The starting design is a 122-residue nanobody modelled against the bacterial epoxide hydrolase EphG, with all three of its binding loops resting on the enzyme.

Target sequence: MSADTPLAIAQSFLKAMEPLDYDTALKLVAPDCTYINPPPIGAVTGPAGIRAVLEPFFAPTLENEFRILRAAVSGDVVCLERLDRHKLADKWVELPVTGIFEIHDGLITYWRDYFDAATILNQWPRG

Starting nanobody: QVQLVESGGGSVQAGGSLRLSCAASGSNFVPYITGWYRQAPGKQRELVAAIAYGGATEYADFVKGRFTISRDNAKNTVYLQMNSLKPEDTAVYYCKAKIGLRGSLDPPEHYWGQGTQVTVSS

A model of the two together, with the target as the first chain:
Amino acid sequence: MSADTPLAIAQSFLKAMEPLDYDTALKLVAPDCTYINPPPIGAVTGPAGIRAVLEPFFAPTLENEFRILRAAVSGDVVCLERLDRHKLADKWVELPVTGIFEIHDGLITYWRDYFDAATILNQWPRG
Amino acid sequence: QVQLVESGGGSVQAGGSLRLSCAASGSNFVPYITGWYRQAPGKQRELVAAIAYGGATEYADFVKGRFTISRDNAKNTVYLQMNSLKPEDTAVYYCKAKIGLRGSLDPPEHYWGQGTQVTVSS
């Protein structure tokens, strides 16, 4: 399995995030990568910025499943329609997501996810 | 090839403690969730506790704070500390791990250990 194509890089990143293996996943992220979520999170930069967003969010999560429904690739840009599934202690929660990745030199330089925040927040534990 | 080796079982008196270990051996694997299950004679196998690679935990209701699951990622080992043991805890305890291959996009698979006996005398 080569990690050479933009699609393969994006898939490998999501795969590493399934068991919450931040060290493996973030090696695929460029130092200047822009990561964008819907408000209020907004944009952050680089592996440290991404980790600062994802670790608190995924703190109650035992594992993820990032189910890719459709993929479209144009040059260095990868668009993935997904059903993201997150295992919490008592249940799986699901969130439809569309994400855009841009890959340069084998590293993710741009990652933007589009999703309905209310859908995930209504299922997510408060605390 | 991934192999799970359980250890730490044995016989104790009620109120006693045991520590079970589940060590994963092999190369190029990525651990997902790992859990302990138990099966008493004539009963269905049931979850006792589970722990994610990142440390989040899940416990069965009957545990009621008596057991603690933990992991040492450097040793690829998951532990179940069992305190305040009751005769009702007598069972064969199995480790189950969900494991993927590093660098593979294939779905992870489940592996079971061979089981270790825990016997609690009244």

Every structure and outcome here is computed, not measured. Numbering runs sequentially along each chain, not by an antibody scheme.

In CDR1, Val30 and Tyr32 lie against the target's Pro19, and Tyr32 hydrogen-bonds to its Glu18. Ile33 joins CDR2's Ala52 and Ala56 around target Leu62, while Tyr53 leans on target Asp21 and Glu58 pairs with target Lys87. In CDR3, Lys98 and Arg102 form salt bridges with target Glu63 and Asp21 respectively, and Leu105 and Asp106 meet the helix bearing target Lys15. This design is the first baseline.

For the arginine 102 to histidine variant, predicted affinity declines. Arginine pairs with target Asp21 and hydrogen-bonds to Thr24, whereas histidine only grazes Thr24. It is probably too short and too weakly charged to substitute.

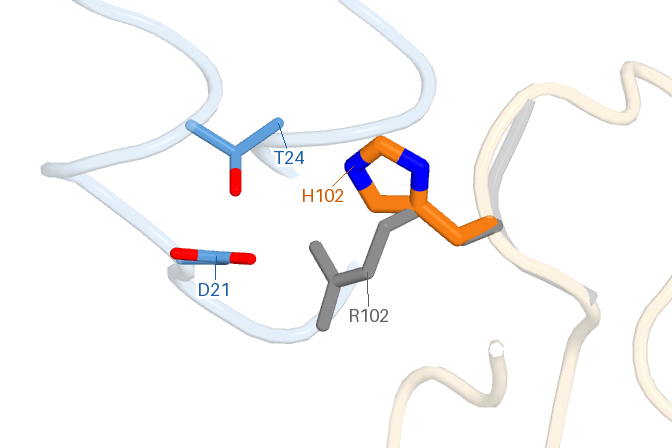
Arginine 102 to histidine beside target Asp21 and Thr24, with the old side chain gray, the new one orange and target residues blue. The close-ups each come from a single predicted structure, whose polar contacts are dashed; a bond that most other predictions lack is treated as absent in the text.

The serine 104 to threonine variant is likely to bind about as well as the baseline. Either side chain merely brushes target Lys15, so the added methyl seems to have little to do. Serine stays.

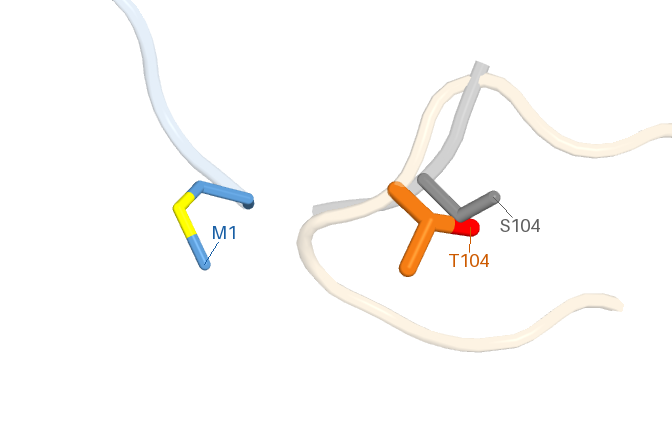
Serine 104 to threonine, with target Met1.

Swapping alanine 52 to asparagine, tyrosine 53 to arginine and aspartate 106 to glycine sharply reduces predicted affinity. The original residues meet target Leu62, Asp21 and Lys15 respectively, but the variant cannot be placed reliably. A larger, polar residue against Leu62 is one possible cause, though the swaps cannot be separated.

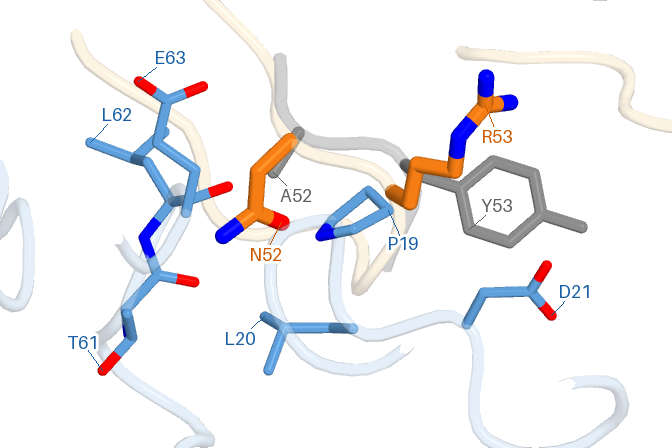
Tyrosine 53 to arginine and alanine 52 to asparagine, overlaid on the baseline pose near target Pro19, Asp21 and Leu62.

With proline 108 to isoleucine, computed affinity falls steeply. The proline makes only glancing contact with target Lys15, yet the variant has no dependable binding position. Contacts do not explain this; a branched side chain may disturb the shape of CDR3.

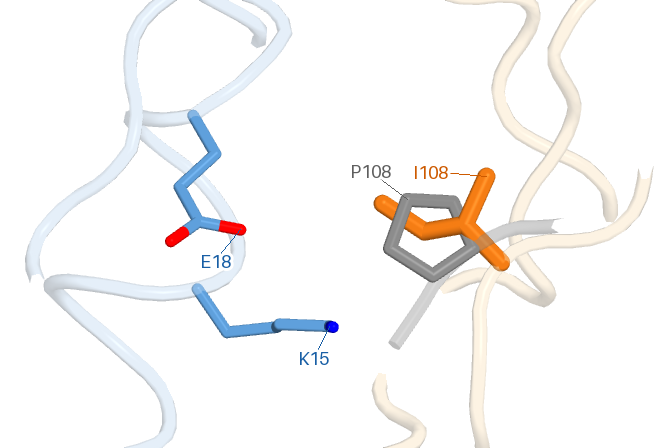
Proline 108 to isoleucine, with target Lys15 and Glu18.

The variant combining isoleucine 33 to leucine with proline 108 to glycine is expected to bind more avidly than the baseline. Leu33 keeps the contact with target Leu62 and also reaches Glu63, while Gly108 makes no lasting contact. The binder's Tyr32 moves from target Glu18 to hydrogen-bond with Asp21, Ala56 gains target Pro60, and Val30 leaves target Pro19. Leucine's shape may fit this patch better, but neither swap can claim the gain alone. Both enter the baseline.

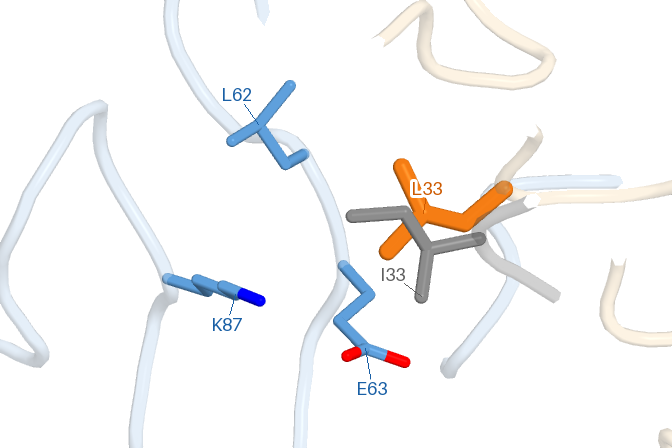
Isoleucine 33 to leucine, with target Leu62, Glu63 and Lys87.

Changing alanine 52 to serine and proline 107 to glutamate greatly reduces modelled affinity. Ala52 sits against target Leu62 and Pro107 against target Lys15 and Pro19; after the swaps, no convincing complex emerges. Both put polar groups where nonpolar ones made contact, which may be the cost.

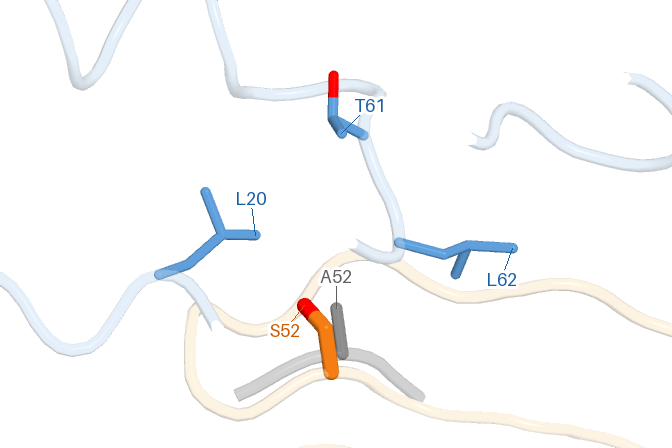
Alanine 52 to serine, overlaid on the baseline pose near target Leu20, Thr61 and Leu62.

For the leucine 101 to arginine variant, predicted affinity improves. Neither residue holds a contact with the target, although the binder's Leu105 newly meets target Ala16. The benefit looks indirect, perhaps because arginine better suits a position facing solvent. Arg101 is carried forward.

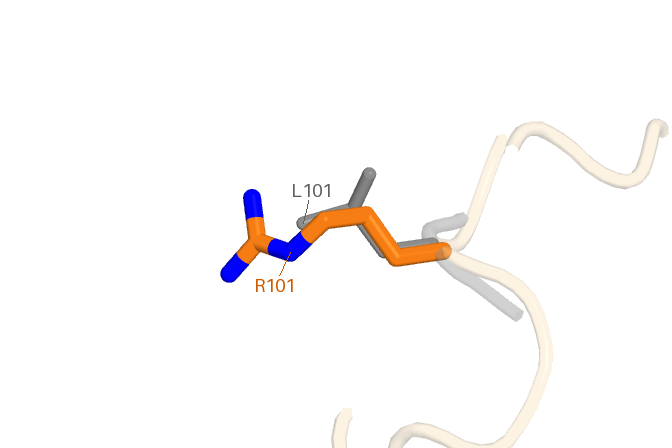
Leucine 101 to arginine, with no target residue close enough to draw.

The variant with threonine 57 to phenylalanine and aspartate 106 to glutamine is predicted to bind less avidly than the baseline. Position 57 stays at the fringe of target Leu62, and Gln106 skims target Lys15, where aspartate had no stable contact. The binder's Tyr32 trades target Asp21 for Glu18, and Leu33 loses target Glu63. These losses may outweigh the contacts regained by binder Val30 and Lys98.

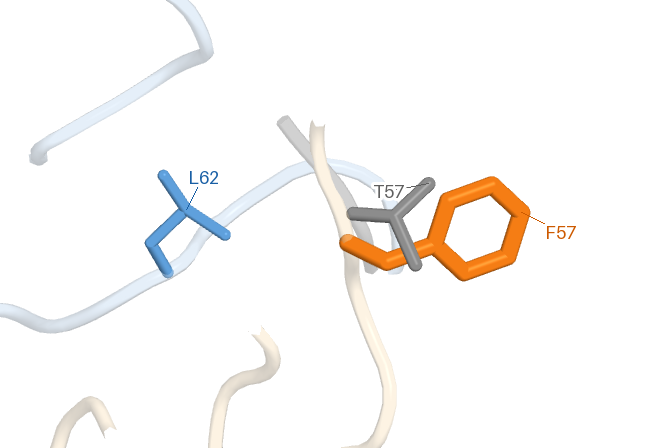
Threonine 57 to phenylalanine, with target Leu62.

The tyrosine 53 to arginine swap on its own reduces computed affinity. Tyrosine rests against target Asp21; arginine adds a salt bridge to it and reaches Pro19. The binder's Arg102 also pairs with Asp21, but Tyr32 loses its hold there and Glu58 leaves target Ala89. The new charge pairs apparently do not repay what is displaced.

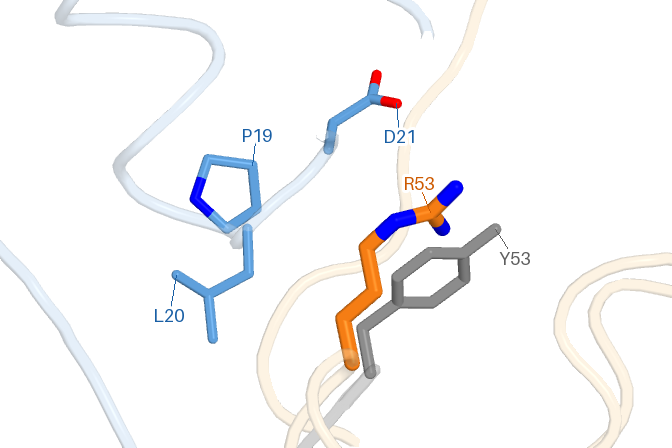
Tyrosine 53 to arginine, with target Pro19, Leu20 and Asp21.

With proline 31 to isoleucine, predicted affinity holds steady. Neither residue engages the target consistently, which fits the neutral result, and proline stays.

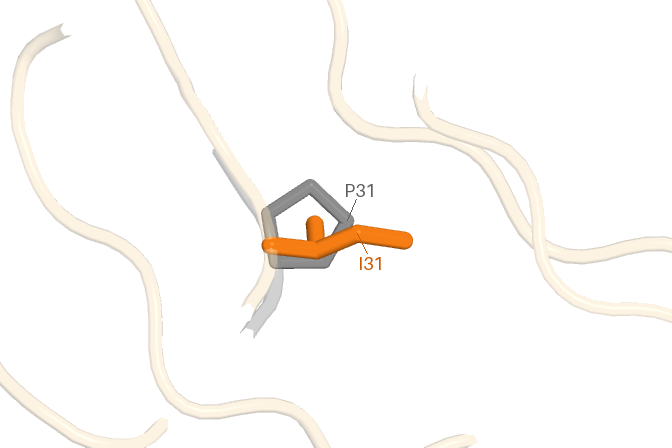
Proline 31 to isoleucine, with no target residue within drawing range.

The variant pairing tyrosine 53 to arginine with threonine 57 to phenylalanine is expected to bind far less avidly than the baseline. The nanobody shifts: position 53 gives up target Asp21 and only grazes Pro19 and Leu20, while position 57 remains marginal to target Leu62. Binder Tyr32 again loses Asp21 as Arg102 gains it, and Leu105 moves from target Ala16 to Gln11. Phenylalanine appears to compound the cost of Arg53 here, possibly through that shift.

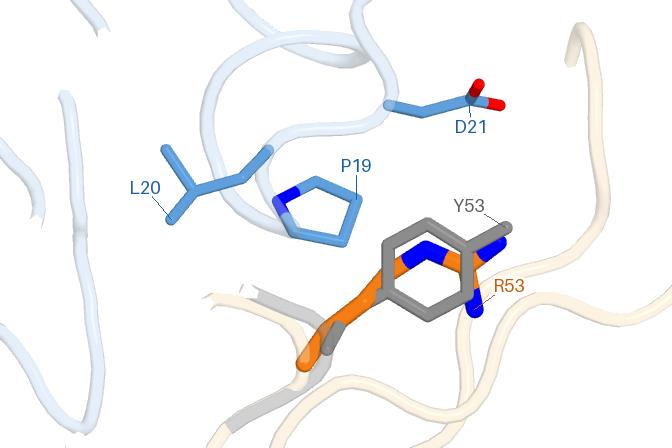
Tyrosine 53 to arginine in this variant, near target Pro19, Leu20 and Asp21.

Swapping tyrosine 32 to arginine, leucine 105 to valine and proline 107 to phenylalanine severely reduces modelled affinity. In the baseline, Tyr32 engages target Pro19 and Asp21, Leu105 meets target Ala16 and Leu28, and Pro107 lies against target Lys15 and Pro19. The variant finds no trustworthy placement, plausibly because so much close packing changes at once.

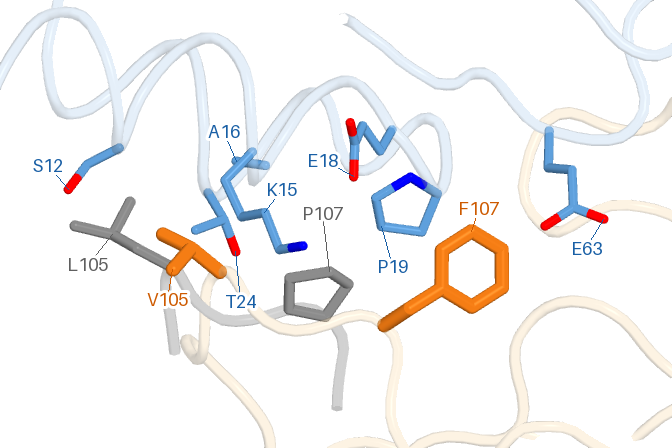
Leucine 105 to valine and proline 107 to phenylalanine, with target residues including Lys15, Ala16 and Pro19.

For the variant with tyrosine 53 to arginine, aspartate 106 to glutamine and glycine 108 back to proline, predicted affinity improves. Position 53 moves from target Asp21 to Pro19, Gln106 gains a backbone hydrogen bond to target Lys15, and Pro108 lightly brushes that lysine. Binder Val30 regains target Pro19, Lys98 pairs with target Glu63, and Tyr32 exchanges target Asp21 for Glu18, so its bond to Asp21 is evidently dispensable. Arg53 and Gln106 each appeared in poorer variants; proline may stiffen CDR3 in a way that suits them, but no variant isolates this. All three join the baseline.

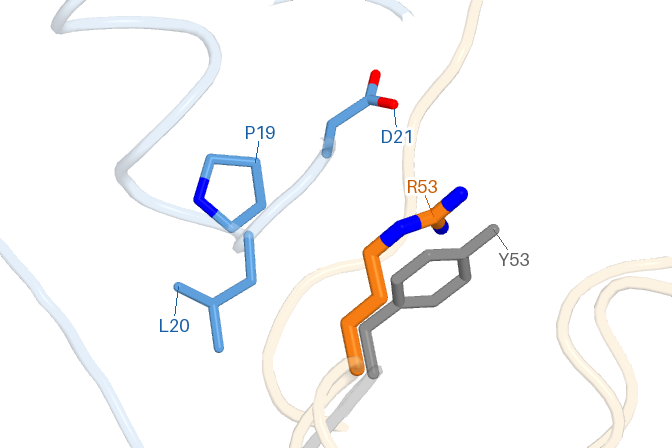
Tyrosine 53 to arginine, shown alongside target Pro19, Leu20 and Asp21.

The alanine 52 to tryptophan variant is predicted to bind much less avidly than the baseline. Tryptophan still contacts target Leu62, but binder Leu33 loses Leu62 and Glu63, and Ala56 loses target Pro60. The large ring probably crowds out its neighbours, and new polar bonds to target Glu18 and Asp21 do not compensate.

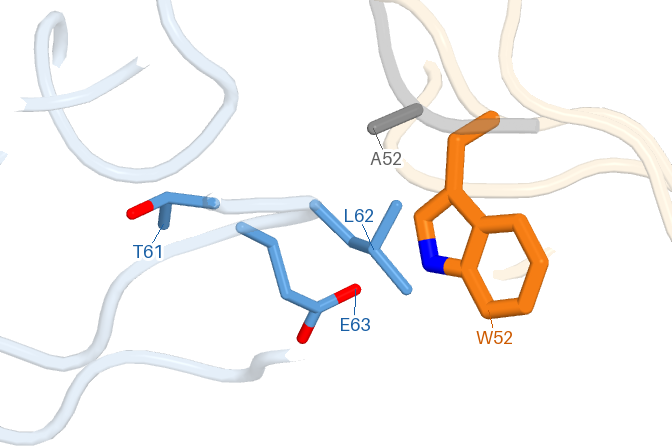
Alanine 52 to tryptophan, with target Thr61, Leu62 and Glu63.

The threonine 57 to phenylalanine swap alone is neutral for computed affinity. Both residues scarcely reach target Leu62, and binder Leu105 loses target Met1 at no evident cost. The effect of Phe57 seems to depend on the surrounding sequence, and threonine stays.

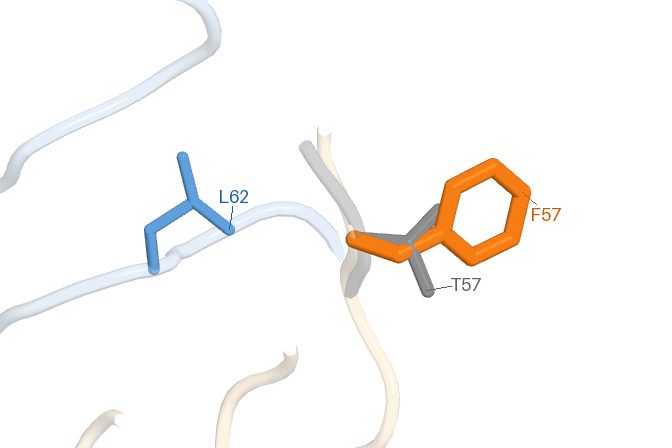
Threonine 57 to phenylalanine, beside target Leu62.

With leucine 33 to glutamate and lysine 98 to tyrosine, predicted affinity drops heavily. Leu33 lies against target Leu62 and Glu63, and Lys98 forms a salt bridge with that glutamate; the variant has no reliable position. Removing a positive charge and adding a negative one near Glu63 likely turns attraction into repulsion.

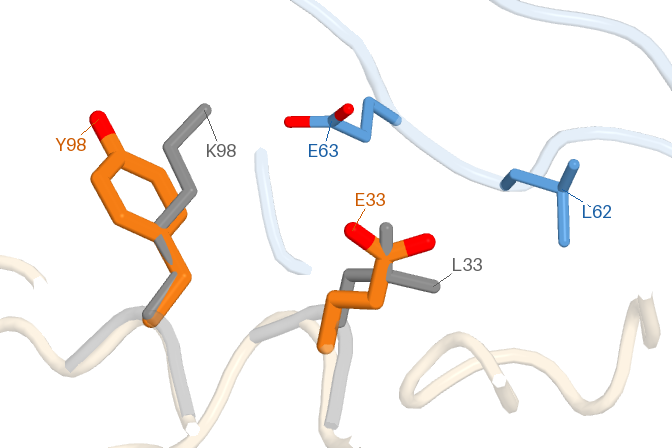
Lysine 98 to tyrosine and leucine 33 to glutamate, overlaid on the baseline pose near target Leu62 and Glu63.

The best design carries Leu33, Arg53, Arg101 and Gln106, with the original Pro108 restored. It is predicted to bind far better than the start, through a confidently modelled interface.

Final nanobody: QVQLVESGGGSVQAGGSLRLSCAASGSNFVPYLTGWYRQAPGKQRELVAAIARGGATEYADFVKGRFTISRDNAKNTVYLQMNSLKPEDTAVYYCKAKIGRRGSLQPPEHYWGQGTQVTVSS

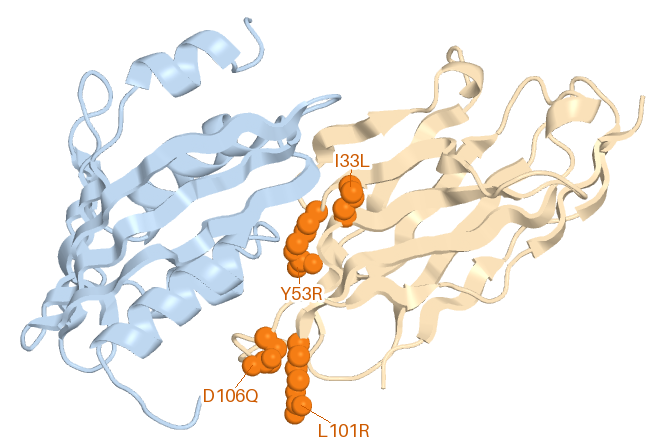
The whole final complex, with the target pale blue, the binder pale orange and side chains that differ from the start as orange spheres.

The predictions favor a binder that covers the target's Leu62 and Pro19 and matches the charges around them. Along target Pro60 to Glu63, that means leucine at binder position 33 and small alanines at 52 and 56. Over target Pro19, it means nonpolar Val30 and aromatic Tyr32, with Arg53 favored only in the company of Gln106 and Pro108. Acidic Glu58 should face target Lys87, while long, basic Lys98 and Arg102 reach target Glu63 and Asp21. Hydrophobic Leu105 and a backbone hydrogen bond from position 106 hold the target's Lys15 helix, and arginine is preferred over leucine at 101 despite making no steady contact. The predictions argue against bulk at 52, histidine at 102 and isoleucine at 108. Less certainly, because those swaps came in groups, they also disfavor polar residues at 52, an acid near target Glu63 and replacing Pro107.